User: Which surface of the phosphoribosyltransferase from Omnitrophica bacterium does this 69-residue minibinder cover?

Target: MSTLFQDRQGAGRRLGRQLKRRVARGENVVVLGLPRGGVPVAAEVARALDAVLDVLLVRKIGFPGHKELAVGAIAEGDFLVLNPSIFEEIPGGDAAKKETLDSLRKEEERKIEDLKNIYRATGDRQILKDRTVILVDDGLATGATMRVAAQAVRKQGVKRLIVAAPVAAPDAVELLSKEADEVVCLETPEPFMGVGRWFEEFDQVENDRVREILKSSRS

Starting binder: MYRGLRPVEVLHDEPDFLVTLLQNSAGFYSILLRNKKTGVEEIFFFDSKSVEAMREISKILLPMFKRLQ

The predicted pose of the binder on its target:
């Protein structure tokens, strides 16, 4: 038996118990799951902390012609993060770079709007200013997506930022320690080999499941 | 060297800095930038398992790497 967790829910319960030791009783906490796989984990964390649950809708803005190179990210609520050094490498003068960024940004904003409609239909996102925010995913292979998520959340004026996952690659933990106030991971196996490797059950989490989890948390 | 990352190839060997391709055990690439005089290192993380994509990206970023020295 080489797995560490039965499923995302079990991993989330264990992670929640660990996180309970990191927050004060009565602390104003919001738990944000990264869709899709992070949401079932985040739900168990939120339950353990008696905290509000929401999703974080963030998308990377890819360099023209090279999606793997993030120029920045955009989060729901129009929170833009740019990597200035990478942005500078976009071809053209300042006006041309701005036009390129505006075009790339609008495309990702449309995708965020689609996800809002899937997950929140009529609900509003949680306001993060002056709160303790715990960002949750089911695992961190590179930390690249969580890094931009953390940066976007930081721009929202949070009091304290915790990044959490049941399982992570060691290099991802190192990366994220520079972005968050704390990084909490239950396991950092070597060799890491991938997130799903560590779960007995790791089926694709569907949009309907995410929507139902969020609906249930508001009741 | 960062924990869990293995060197794969040298992407650029410049007079004043070295750019090395690293890979984690899940197959994802990173780029390590090392100043040859100071030994100061900076690492860049990507969601890519394509060596060809990483080679192209490193060429795009070469002016940025020079400025970071």

Advisor: It covers several target loops and neighbouring helices. The binder's helix lies against target Phe63, His66, Glu68, Leu69 and the stretch from Ser85 to Glu89. Its strands and loops reach the regions around target Thr142, Asp171 and Met193. All structures and outcomes here are computed rather than measured, with each effect drawn from a comparison of predicted interfaces.

User: As a first step, does A26Y make it a weaker binder?

Advisor: Not weaker; it is predicted to be stronger, in fact. In a binder loop, Ala26 touches target Phe192 and Met193. Tyrosine keeps both and also reaches Ala141 and Gly194, so its ring probably fills space that a methyl group leaves open. This design becomes the running best.

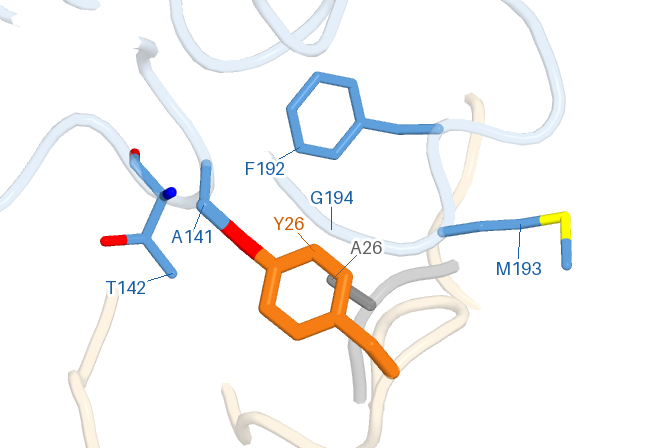
A26Y is shown with the old side chain in gray, the new one in orange, and target Ala141, Thr142, Phe192, Met193 and Gly194 in blue. Dashes in these pictures mark polar contacts in a single prediction; the text counts only contacts that most of the models share.

User: Would Y26D leave it binding any differently from the running best?

Advisor: Yes, far more weakly, by prediction. Aspartate still meets target Met193 and Gly194 but loses Ala141 and Phe192. A short, charged side chain seems a poor substitute for a ring on this largely nonpolar patch. Tyr26 stays.

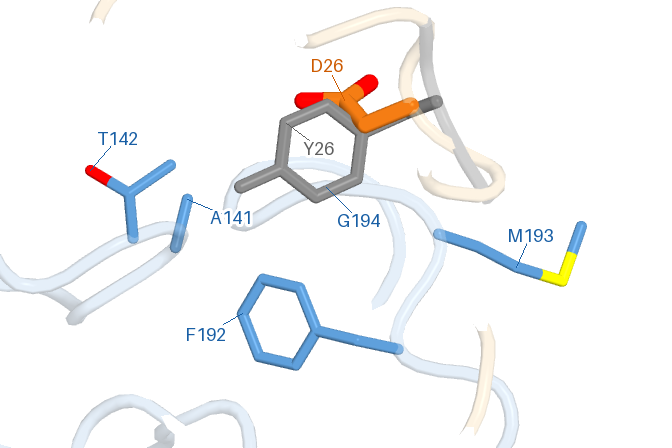
Y26D is shown with target Ala141, Thr142, Phe192, Met193 and Gly194.

User: Should I expect R67N to boost binding?

Advisor: No, expect a large decline. From the binder's helix, Arg67 forms a salt bridge with target Glu89 and a hydrogen bond to the backbone of Ser85. Asparagine makes no lasting contact, probably because it lacks both the reach and the positive charge.

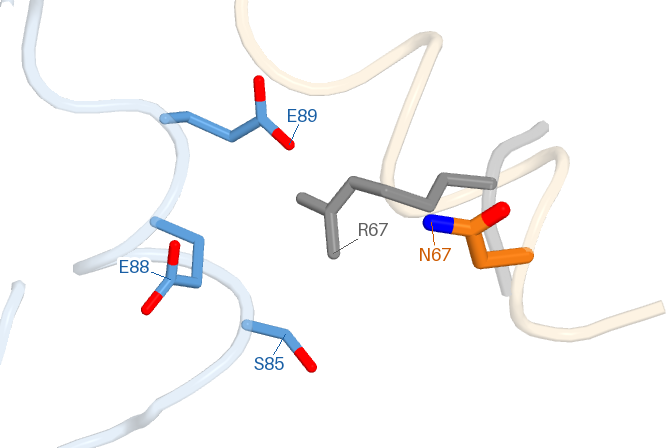
R67N is shown with target Ser85, Glu88 and Glu89.

User: Can you tell me if N24T weakens binding?

Advisor: It is predicted to be no weaker, just equivalent. In the running best, Asn24 on the binder's second strand only grazes target Thr142, and threonine has no persistent partner. There is apparently little to lose, and Asn24 remains.

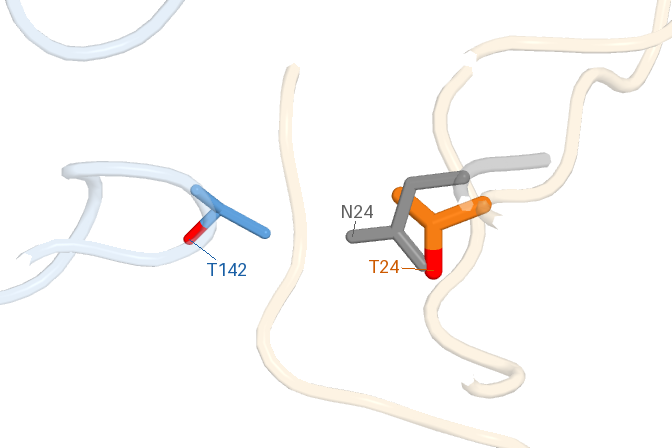
N24T is shown with target Thr142.

User: Would F28Y make the design bind any differently?

Advisor: No, essentially no differently in the model. On the binder's third strand, either ring rests against target Thr142, and the added hydroxyl finds no new target partner. Phe28 is kept.

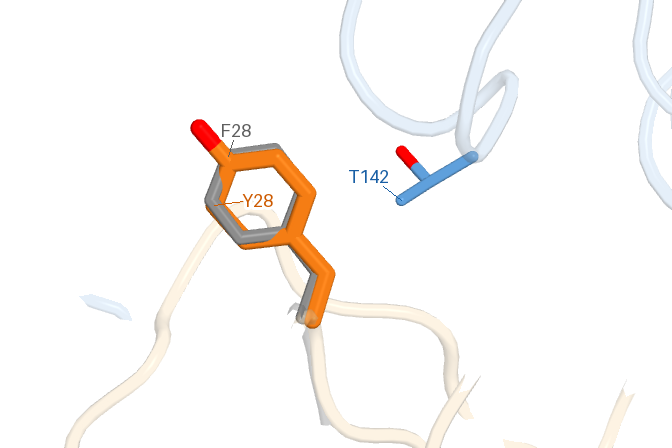
F28Y is shown with target Thr142.

User: Should I expect a boost from E56S?

Advisor: No, expect no change. Glu56 on the binder's helix lies against target His66, whereas serine hydrogen-bonds to it. One interaction may simply make up for the other, and the edit is not carried forward.

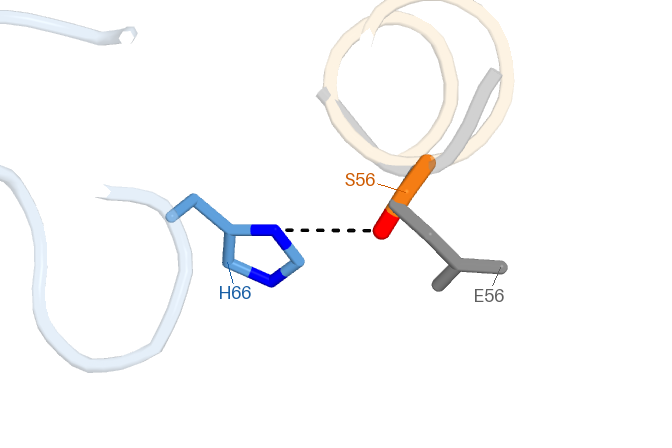
E56S is shown with target His66.

User: I wonder whether F28L makes this a weaker binder.

Advisor: Not weaker, just equivalent in the prediction. Leucine touches target Thr142 as phenylalanine and tyrosine do, which suggests that this contact does not require an aromatic ring. The running best is unchanged.

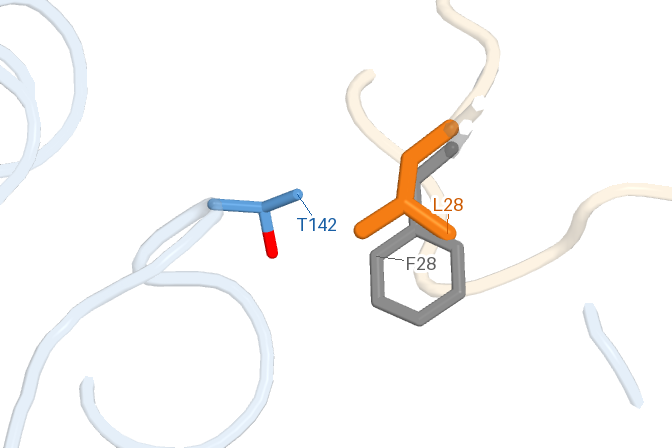
F28L is shown with target Thr142.

User: Would I57W change how well it binds?

Advisor: Yes, it is predicted to bind far more weakly. Ile57 on the binder's helix sits against target Glu68 and Leu69. With tryptophan, the binder cannot be placed reliably, so there are no new contacts to interpret. The large ring may be too bulky for the space, but that is an inference.

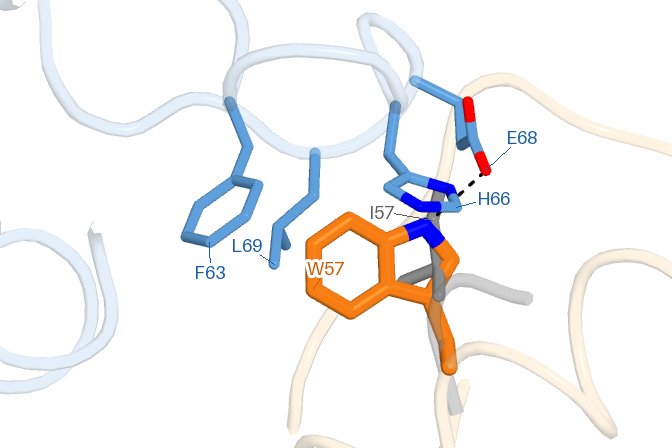
I57W is shown with target Phe63, His66, Glu68 and Leu69.

User: Is S25Y likely to boost binding?

Advisor: No, expect no change. Binder Ser25, in the loop beside Tyr26, hydrogen-bonds to the backbone of target Met193. Tyrosine gives that up and leans on Pro191 instead. The trade looks even, so this step leaves Ser25 in place.

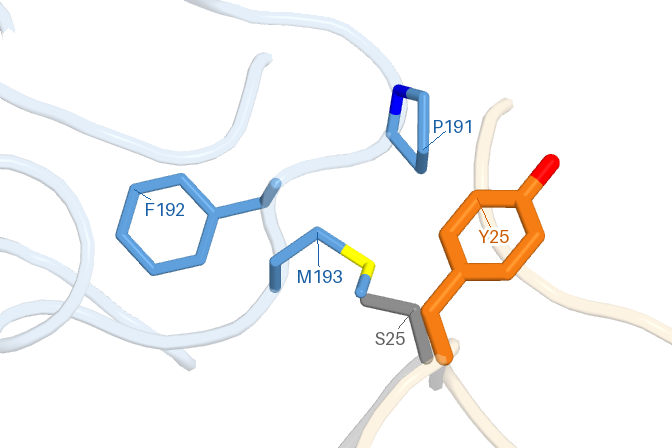
S25Y is shown with target Pro191, Phe192 and Met193.

User: Does F46N make it a weaker binder?

Advisor: Yes, a much weaker one, as modelled. Phe46 on the binder's fourth strand presses against target Glu68 and Leu69, which asparagine hardly reaches. Binder Asp47 also loses its hydrogen bond to target Thr145, and binder Ile60 parts from target Leu69 and Glu89. The ring probably supplies nonpolar cover for Leu69 that a small amide cannot.

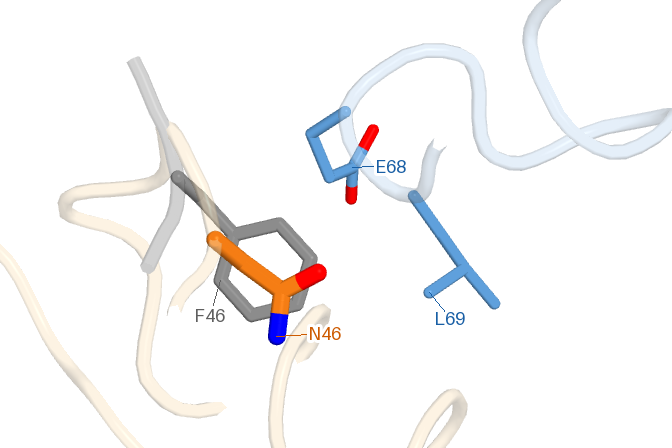
F46N is shown with target Glu68 and Leu69.

User: Would N24Y bind any differently from the running best?

Advisor: No, predicted binding is essentially the same. Where asparagine brushes target Thr142, tyrosine hydrogen-bonds to target Asp171. A new hydrogen bond need not help, perhaps because its partners give up bonds to water to form it. Asn24 stays.

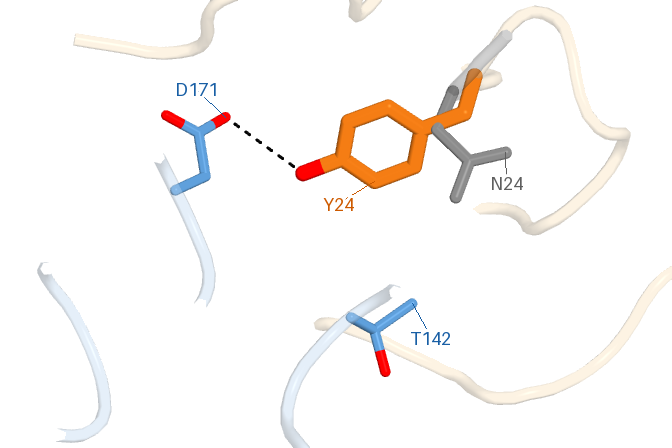
N24Y is shown with target Thr142 and Asp171.

User: Should I expect D47T to strengthen binding?

Advisor: No, expect a steep decline. Asp47, in a binder loop, makes a salt bridge with target Lys60 and hydrogen bonds to Thr142 and Thr145. Threonine manages only a hydrogen bond to Lys60. This polar site appears to suit a carboxylate, which can pair with a positive charge while accepting bonds from its neighbours.

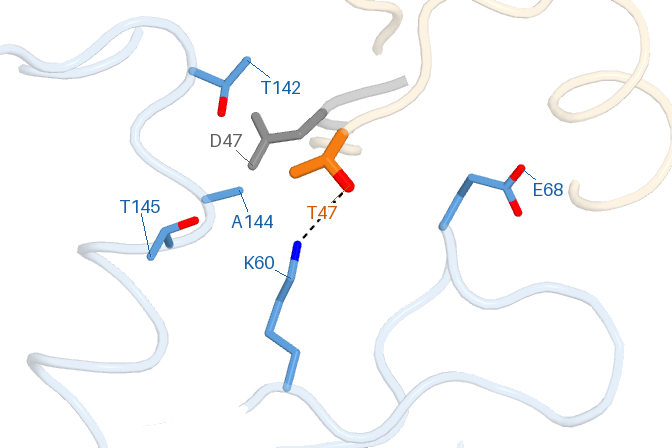
D47T is shown with target Lys60, Glu68, Thr142, Ala144 and Thr145.

User: Can you tell me whether L68F gives a weaker binder?

Advisor: Yes, it is predicted to be far weaker. Binder Leu68, near the end of the helix, just skims target Ser85, and phenylalanine holds no stable contact. Elsewhere, binder Phe46 loses target Glu68, and binder Ile60 loses target Leu69 and Glu89. The binder may sit differently, but the local contacts do not explain so large a drop.

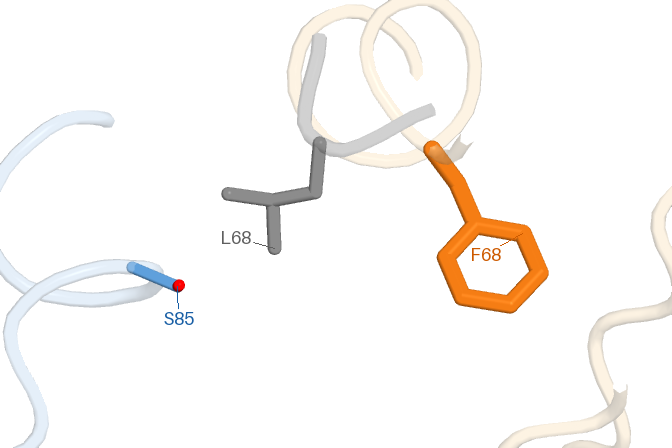
L68F is shown with target Ser85.

User: Would F46K leave it binding any differently?

Advisor: Yes, far more weakly in the model. Lysine abandons target Glu68 and Leu69 for Asp171, forming a salt bridge and a hydrogen bond to its backbone. As with asparagine here, binder Asp47 and Ile60 lose contacts too. Both results suggest that the phenylalanine's packing is hard to replace with polar chemistry.

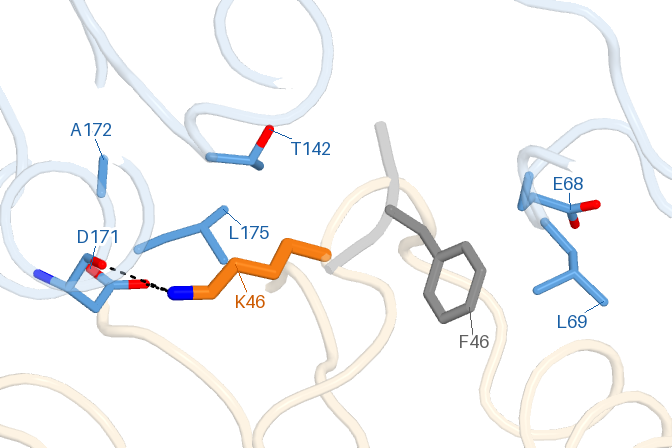
F46K is shown with target Glu68, Leu69, Thr142, Asp171, Ala172 and Leu175.

User: Should I expect L22K to boost binding?

Advisor: Yes, a boost is predicted. Neither leucine nor lysine at this position on the binder's second strand stays in touch with the target. However, binder Tyr2 now settles against target Asp171, Glu174 and Leu175. The benefit may be indirect, though the contacts do not show how lysine brings it about. Lys22 joins Tyr26 in the running best.

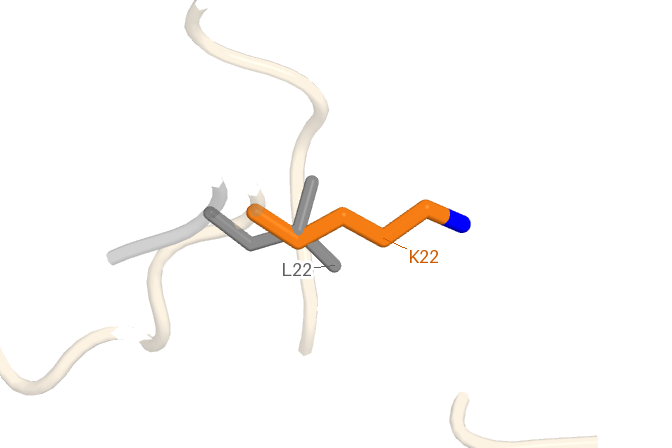
L22K is shown with no target residue close enough to be drawn.

User: Does G4A weaken that binder?

Advisor: No, the two are predicted to be equivalent. Glycine and alanine in this binder loop both hydrogen-bond to target Asp171 through their backbone, which may be why the methyl matters little. Gly4 is retained.

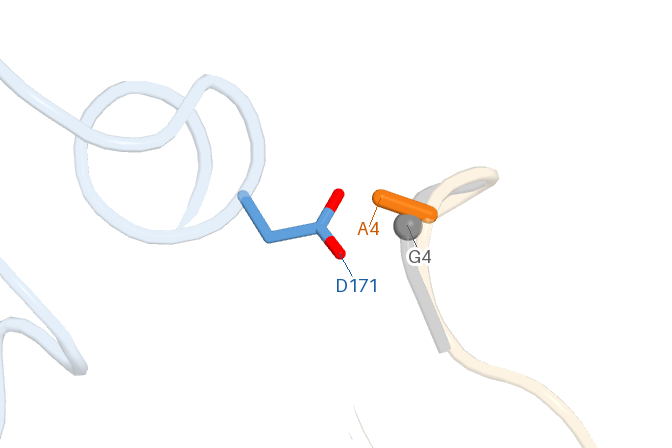
G4A is shown with target Asp171.

User: Would L5M bind any differently from the running best?

Advisor: Yes, far more weakly, according to the prediction. Either side chain in this binder loop makes only glancing contact with target Asp171, so direct contacts do not explain it. Nearby, binder Tyr2 loses target Leu175 and binder Gly4 loses its bond to Asp171, hinting that leucine helps position the loop. Leu5 stays.

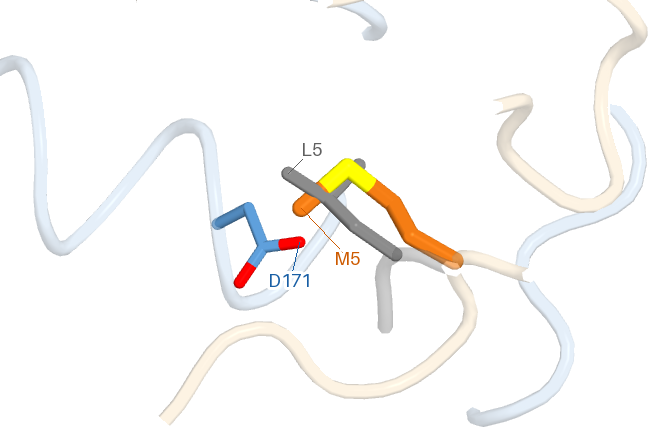
L5M is shown with target Asp171.

User: Which design is best overall?

Advisor: The one carrying A26Y and L22K, which is predicted to bind far better than the start, with a confidently modelled interface.

Final binder: MYRGLRPVEVLHDEPDFLVTLKQNSYGFYSILLRNKKTGVEEIFFFDSKSVEAMREISKILLPMFKRLQ

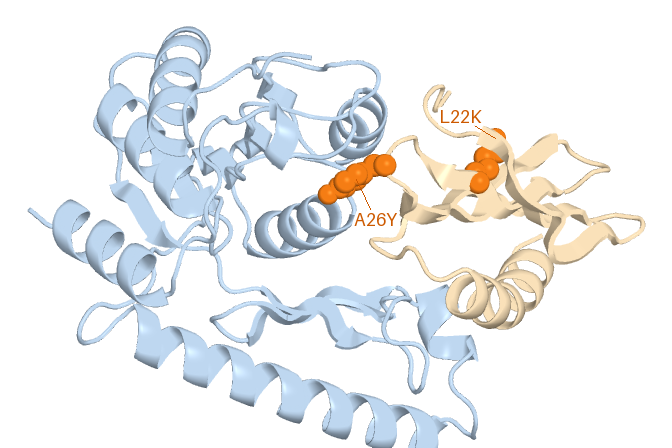
The whole final complex is shown with the target in pale blue, the binder in pale orange, and the side chains changed by A26Y and L22K as orange spheres.

User: What does this target want from a binder?

Advisor: The predictions favor a hydrophobic cluster around target Leu69, supplied by binder Phe46, Ile57, Ile60 and Leu61, although Ile60 and Leu61 are implicated by contacts alone. They also favor a large aromatic side chain, here tyrosine, at binder position 26, against target Ala141 and Met193.

Charged side chains are favored at particular spots. Binder Arg67 offers length and positive charge to target Glu89. Binder Asp47 bonds to target Thr142 and Thr145, though its earlier salt bridge to Lys60 is not seen in the final model. Binder Lys22 and Leu5 are also preferred, possibly because they help the binder's first residues lie along target Asp171, Glu174 and Leu175.

Binder positions 4, 24, 25, 28 and 56 tolerate the edits tried without predicted gain. The predictions argue against asparagine or lysine at 46, aspartate at 26, large rings at 57 or 68, methionine at 5, and short neutral replacements at 47 or 67. Even a new salt bridge is not expected to repay the loss of the packing at binder position 46.